Designing a minibinder for a GIY-YIG nuclease family protein

The site on this GIY-YIG nuclease family protein from Aliarcobacter butzleri poses a mixed chemical problem. A phenylalanine and a proline offer nonpolar surface, but close by lie an aspartate, an arginine and backbone groups that need hydrogen bond partners if they lose their water. A binder has to accommodate both kinds of chemistry on one face.

The target sequence is: MAPNIKKIEEKNLTLYFNNFNNNRRLLNKENISTIENNLKGVYELSSNEKIFYPFAENKVIYIGSSNNLKKRLKTYTSKTAHTNDIKNFIKDNEKIYFRIIKTFDYQEYEKKLIDTFINLYGDLPRLNTQRILKEFIIAK

The starting design, a 70-residue minibinder, is: MSEYERRARQLLERFRYYSRRRDEEGMERYANALIEAAREFGIEELRPFYDGDYPLDYIADSVERVLRAM

Modelled complex:
Amino acid sequence: MAPNIKKIEEKNLTLYFNNFNNNRRLLNKENISTIENNLKGVYELSSNEKIFYPFAENKVIYIGSSNNLKKRLKTYTSKTAHTNDIKNFIKDNEKIYFRIIKTFDYQEYEKKLIDTFINLYGDLPRLNTQRILKEFIIAK
Amino acid sequence: MSEYERRARQLLERFRYYSRRRDEEGMERYANALIEAAREFGIEELRPFYDGDYPLDYIADSVERVLRAM
Repeated sequence: MAPNIKKIEEKNLTLYFNNFNNNRRLLNKENISTIENNLKGVYELSSNEKIFYPFAENKVIYIGSSNNLKKRLKTYTSKTAHTNDIKNFIKDNEKIYFRIIKTFDYQEYEKKLIDTFINLYGDLPRLNTQRILKEFIIAK
Repeated sequence: MSEYERRARQLLERFRYYSRRRDEEGMERYANALIEAAREFGIEELRPFYDGDYPLDYIADSVERVLRAM
């Protein structure tokens, strides 16, 4: 599986991430406020600390999508909710950054980003795997 | 904490995450990453794993034992 992925030109595998032409911005209310209302797209969260994935290290911690990027990203700045693993991670880390891609096909684009990340790094982004709690609980 | 120790602790934690989920593919990926880290940093106690085919949990347990000695 991994050897076959290496045969697929690495440049082509990073193409979807290259559409993040904007620089990463600190995840805070001020920066989020500049996002258009009801904007559909994908987003990437990254930390200031590297994470050791199986094939390589990376600072990316989460990849997601939404029909309203501003509203979704605002949920990560709330200090009143701790039922979300991403919010707990942000609370424990001093600096989290984000970037976005505007796209109407945000669910398909999200899948392509995640598939590409797995091929390059050997696992889902660290916080994406923690969102599969329902399946884990049911299997027991 | 050494660079090896920091890296191995993260990899081991995620190995255990997949072990609890009975995800052998995830376990194997992180076991291979643990072996690669040991090779990169020259961890002699783990040298038998560099070229062997060992049970995944045995590899992880051996790494944990090395880390506890640090």

All structures and effects here are computed rather than measured, with each outcome drawn from comparing the scores of predicted interfaces.

At the start, the binder's first helix lays Arg7, Gln10 and Leu11 against target Phe52, Arg14 against target Arg126, and Tyr18 against target Asp123. Its second helix covers target Pro54 with Arg29, Tyr30 and Ala33. Every mutation is in the binder, and each mutant is made from and compared with the best design so far, which I call the working design.

The first mutant combines Arg29 to Val, Gly42 to Asp and Pro48 to Arg, and is predicted to improve binding. Val29 still rests on target Pro54 but gives up the arginine's hydrogen bond to the backbone of target Gly122. Positions 42 and 48 lie in binder loops and make no consistent contact before or after. The binder shifts on the target, and the contacts neither explain the gain nor single out one mutation. All three are carried forward.

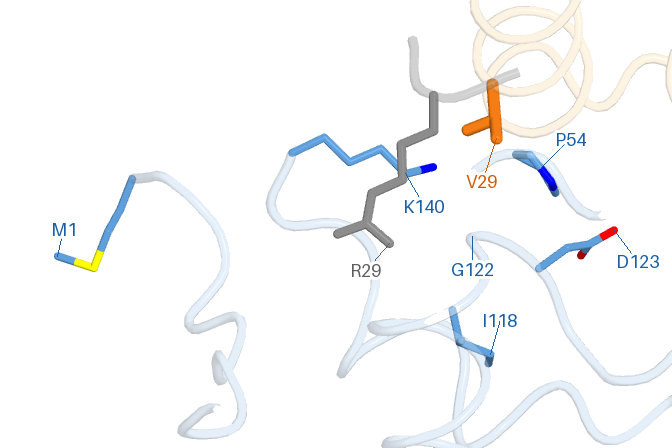
Arg29 to Val is shown near target Pro54, Gly122 and Asp123, with the old side chain gray, the new one orange and target residues blue. The close-ups each come from a single predicted structure, whose polar contacts are dashed; only those that persist from model to model count as bonds in the text.

With Tyr18 to Ala, Glu25 to Trp and Tyr30 to Ile, predicted affinity falls sharply. Both tyrosines hydrogen bond to target Asp123 in the working design, and Tyr30 also bonds to target Arg126, while Glu25 in the second helix only grazes target Ile138. The mutant cannot be placed reliably on the target. Losing both hydroxyls is a plausible cause, though the bulky tryptophan may contribute. The mutations are dropped.

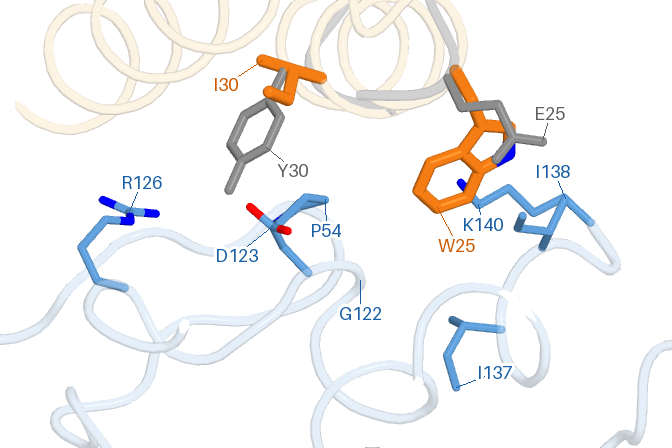
Glu25 to Trp and Tyr30 to Ile are overlaid on the earlier pose, near target Pro54, Asp123, Arg126 and Ile138.

Tyr18 to Asn, made alone, is predicted to impair binding. The tyrosine both lies against target Asp123 and hydrogen bonds to it, whereas the asparagine finds no lasting partner and the binder moves. Asparagine can donate a hydrogen bond too, but it is probably too short to span this gap. Tyr18 stays.

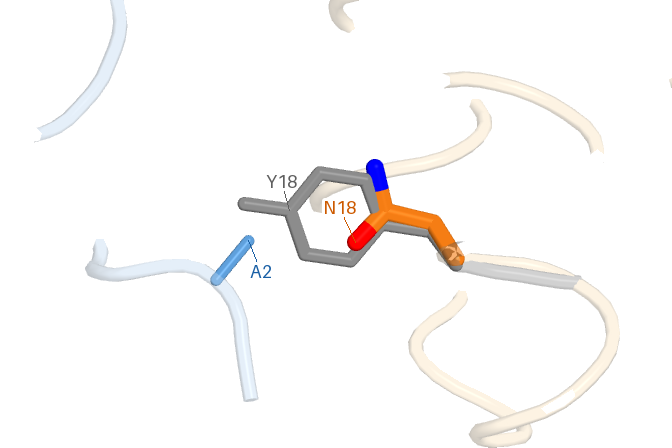
Tyr18 to Asn is shown with target Ala2, the old binder superimposed on the new pose.

Pairing Arg7 to Leu with Asp23 to Asn is predicted to destabilize the complex severely. Arg7 leans on target Phe52, Asp23 sits in a binder loop without a regular target partner, and the mutant has no dependable binding mode. Position 7 is the likelier culprit, since leucine lacks arginine's reach and its flat, charged end group, but the two effects are not separated. Neither mutation is kept.

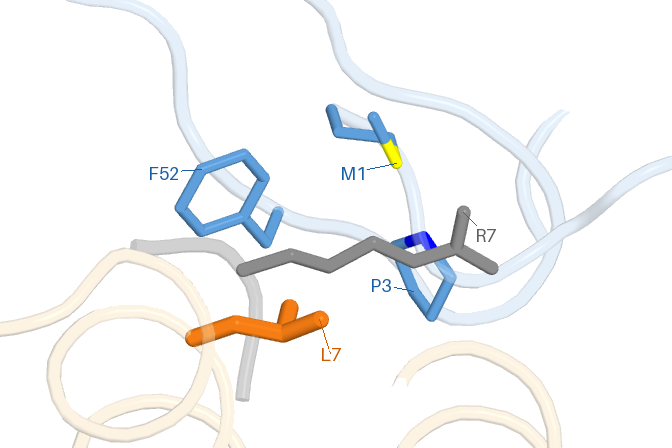
Arg7 to Leu appears with target Met1, Pro3 and Phe52.

For Arg14 to Asp, predicted binding is greatly reduced. In the working design, Arg14 now forms a salt bridge with target Asp123 and lies against target Arg126 despite their like charges. An aspartate might seem a good match for that target arginine, yet no convincing complex emerges. It probably is too short to preserve the packing, and it would also face the negative charge of Asp123. Arg14 is retained.

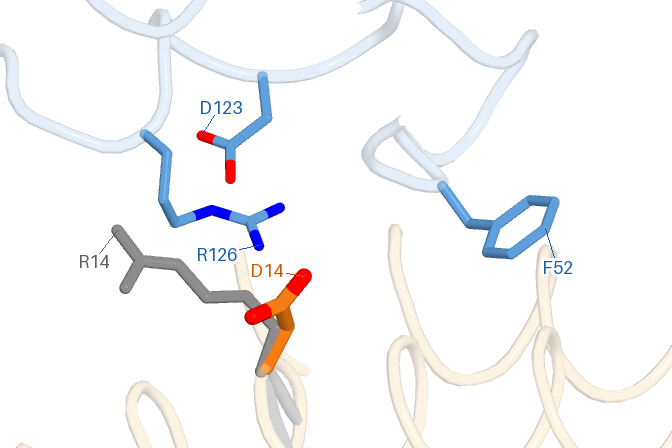
Arg14 to Asp is overlaid on the earlier pose beside target Phe52, Asp123 and Arg126.

The mutant carrying Arg6 to Tyr, Arg14 to Lys and Ala33 to Met is far inferior by the score. Beforehand, Arg6 in the first helix just brushes target Phe52, Arg14 pairs with target Asp123, and Ala33 sits on target Pro54. Afterward the binder's placement is uncertain. Lysine keeps the charge but not arginine's hydrogen bonding geometry, and methionine may crowd the proline, so blame cannot be assigned. The set is discarded.

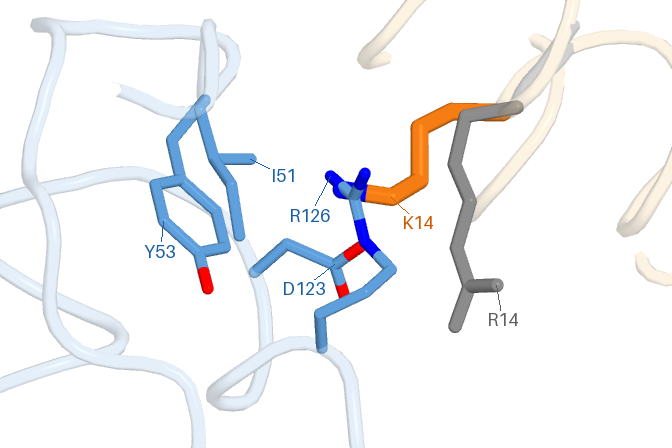
Arg14 to Lys is placed on the earlier pose among target Ile51, Tyr53, Asp123 and Arg126.

Val29 to Tyr is predicted to impair binding heavily. Valine fits against target Pro54, whereas the tyrosine mutant settles into no clear position. Length alone is an unlikely reason, because the starting arginine also fits here. More probably, a broad, rigid ring cannot adapt to the target surface as a flexible chain can. The working design is unchanged.

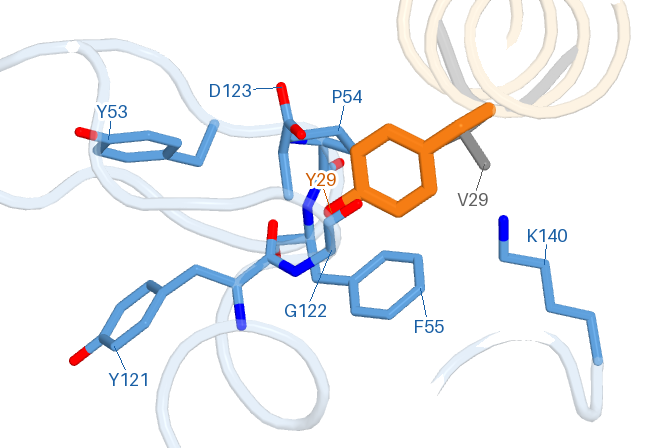
Val29 to Tyr is overlaid on the earlier pose near target Pro54, Phe55, Tyr121 and Gly122.

When Arg6 to Trp, Arg14 to Tyr and Tyr18 to His are made together, predicted affinity falls steeply. In a shifted pose, Trp6 packs against target Lys50 and Phe52, Tyr14 still meets target Arg126, and His18 keeps a hydrogen bond to target Asp123. However, Asp123 loses its salt bridge from position 14 and its packing from position 18. Those losses may outweigh what the tryptophan adds, and none of the three is carried forward.

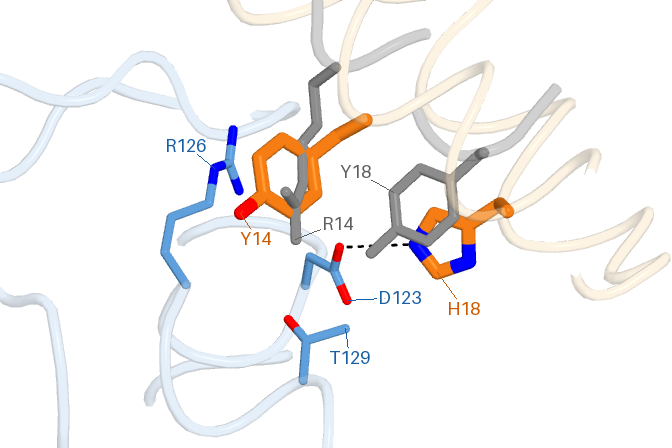
Arg14 to Tyr and Tyr18 to His are shown with target Asp123, Arg126 and Thr129.

Ala33 to Trp is predicted to destabilize the complex greatly. The alanine's methyl group touches target Pro54, and with tryptophan there the binder has no trustworthy pose. The second helix seems to pass too close to the proline to admit an indole ring, so alanine stays.

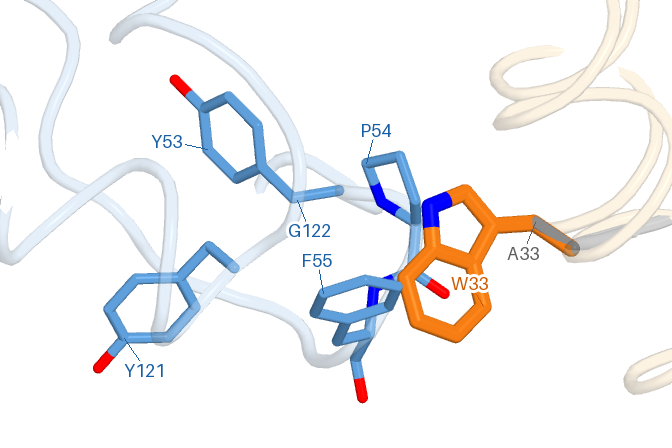
Ala33 to Trp is set on the earlier pose near target Tyr53, Pro54 and Phe55.

With Tyr17 to Phe and Gly26 to Leu, predicted binding is improved. Position 17 in the first helix has no regular target contact with either ring. Leu26 in the second helix lightly touches target Gly122 and Asp123, where glycine had no steady contact. The binder also shifts, and its Leu11 no longer packs against target Phe52. Leucine may fill a little space and steady the helix, as it favors helices more than glycine does, but neither mutation is tested alone. Both join the working design.

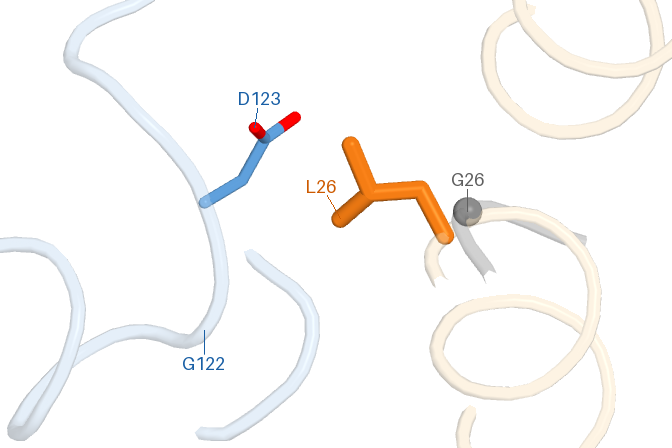
Gly26 to Leu is shown beside target Gly122 and Asp123.

Glu36 to Ala leaves predicted binding essentially unchanged. Neither side chain at this position in the second helix engages the target consistently, which probably explains why removing the charge matters so little. The working design keeps Glu36.

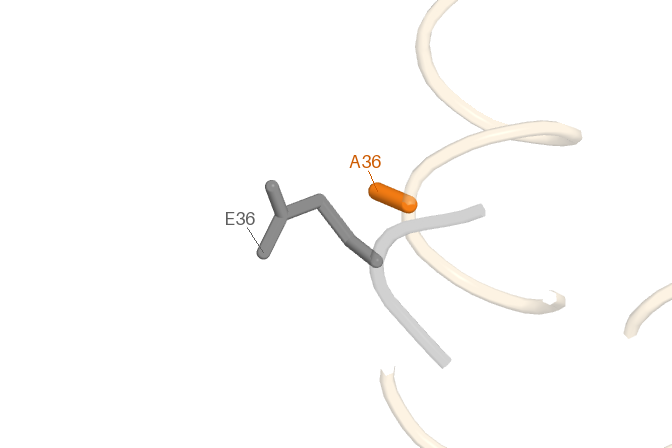
Glu36 to Ala is shown with no target residue close enough to draw.

The Arg7 to Ile mutant is inferior by the score. Isoleucine still contacts target Phe52, although the binder moves. Arginine can lay its positive guanidinium group over an aromatic ring, which may be worth more here than simple hydrophobic contact. That reading also fits the earlier mutant containing Leu7. Arg7 remains.

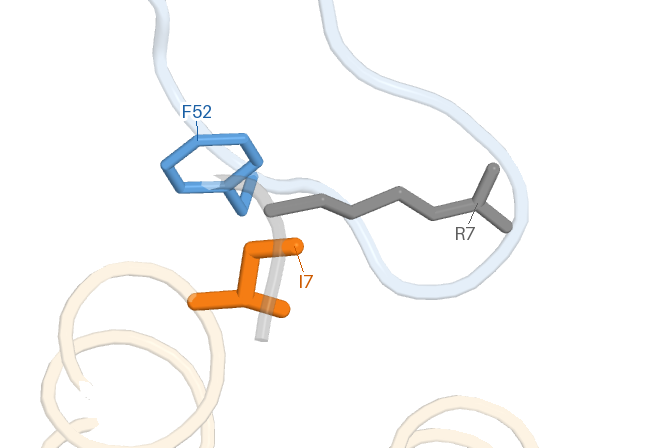
Arg7 to Ile is shown next to target Phe52.

After Arg6 to Lys, predicted affinity stays about level. In the current pose Arg6 packs against target Phe52, while the lysine only skims it as the binder shifts. This contact therefore seems to be a minor one, and the mutation is not adopted.

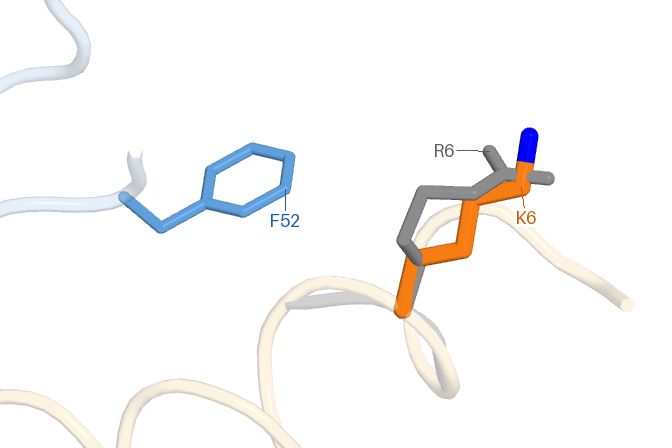
Arg6 to Lys appears with target Phe52, the old binder superimposed on the new pose.

Gln10 to Thr is predicted to impair binding severely. Glutamine both packs against target Phe52 and hydrogen bonds to its backbone. Threonine keeps only the packing, in an altered pose. The shorter side chain apparently cannot reach the backbone, which suggests that this bond helps align the first helix with the target strand. Gln10 is kept.

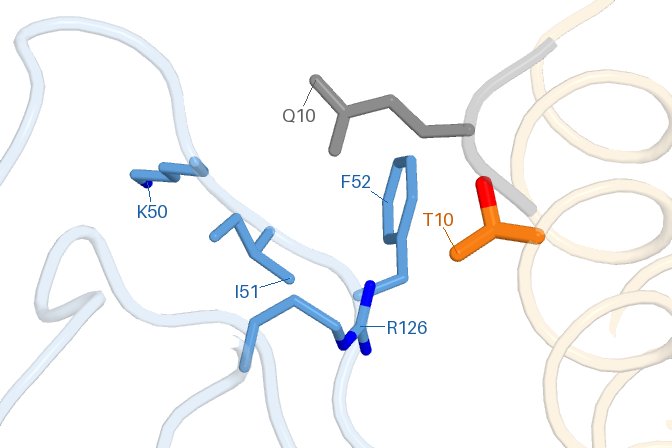
Gln10 to Thr is shown with target Lys50, Ile51, Phe52 and Arg126.

Combining Leu11 to Phe, Val29 to Trp and Tyr30 to Lys leaves predicted binding much reduced. In the working design, Leu11 lightly touches target Phe52, Tyr53 and Pro54, Val29 and Tyr30 both rest on that proline, and Tyr30 hydrogen bonds to target Asp123. The mutant yields no reliable complex. A ring at position 29 and the loss of Tyr30 both echo earlier setbacks, though neither is isolated here. All three are dropped.

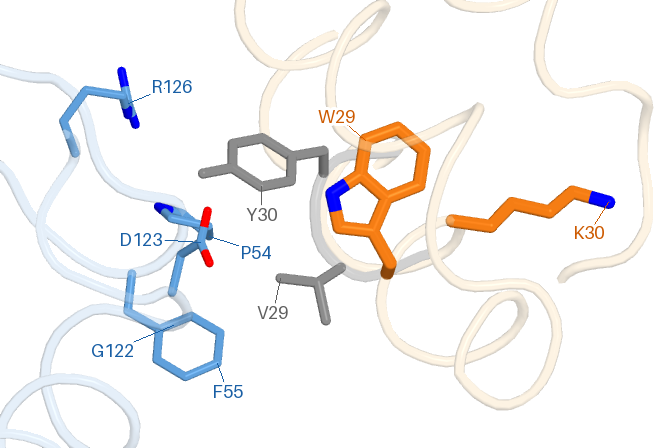
Tyr30 to Lys and Val29 to Trp are overlaid on the earlier pose near target Pro54, Phe55, Asp123 and Arg126.

With Val29 to Arg, predicted affinity rises. Valine packs only against target Pro54, whereas arginine also reaches target Phe55 and Gly122 and regains the hydrogen bond to the Gly122 backbone. As the pose adjusts, binder Leu11, Phe17 and Leu26 settle against target Phe52, Thr129 and Asp123, respectively. The reversion is kept. It hints that the first mutant gained from its loop mutations rather than from valine, although the surrounding sequence has changed since then.

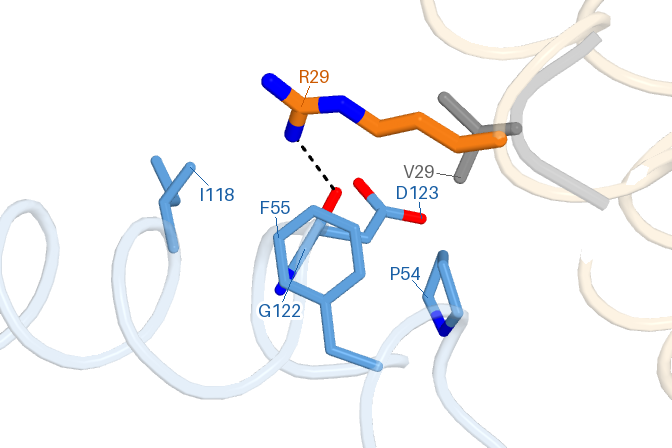
Val29 to Arg is shown with target Pro54, Phe55, Gly122 and Asp123.

This mutant is the best design overall, far superior to the start by the score, and its interface is predicted with confidence. Its net mutations are Tyr17 to Phe, Gly26 to Leu, Gly42 to Asp and Pro48 to Arg.

The final sequence is: MSEYERRARQLLERFRFYSRRRDEELMERYANALIEAAREFDIEELRRFYDGDYPLDYIADSVERVLRAM

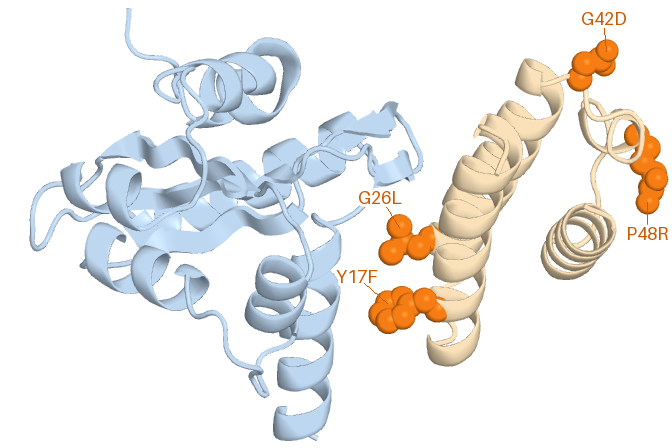
The whole final complex is shown with the target pale blue, the binder pale orange and the side chains that differ from the start as orange spheres.

For this target, the predictions favor side chains that pack and make a polar interaction at the same time. Around target Phe52, that means arginine at binder position 7 and glutamine at 10, supported by Leu11, with Gln10 bonding to the backbone of target Lys50 and Phe52 in the final model. Around target Asp123 and Arg126, they favor tyrosines at 18 and 30 and arginine at 14, which ends up against Arg126 and hydrogen bonded to target Thr129. Over target Pro54, they favor a flexible arginine at 29 and a small residue such as alanine at 33.

Binder Phe17 and Leu26, favored as a pair, extend the final packing, the first to target Thr129 and Leu133 and the second to target Asp123, while binder Arg21 also meets Leu133. Positions 6 and 36 tolerate lysine and alanine, respectively. The predictions argue against aromatic rings at 29 or 33, an acid at 14, a branched hydrophobic residue at 7, and shorter side chains at 10 or 18 that give up their hydrogen bonds.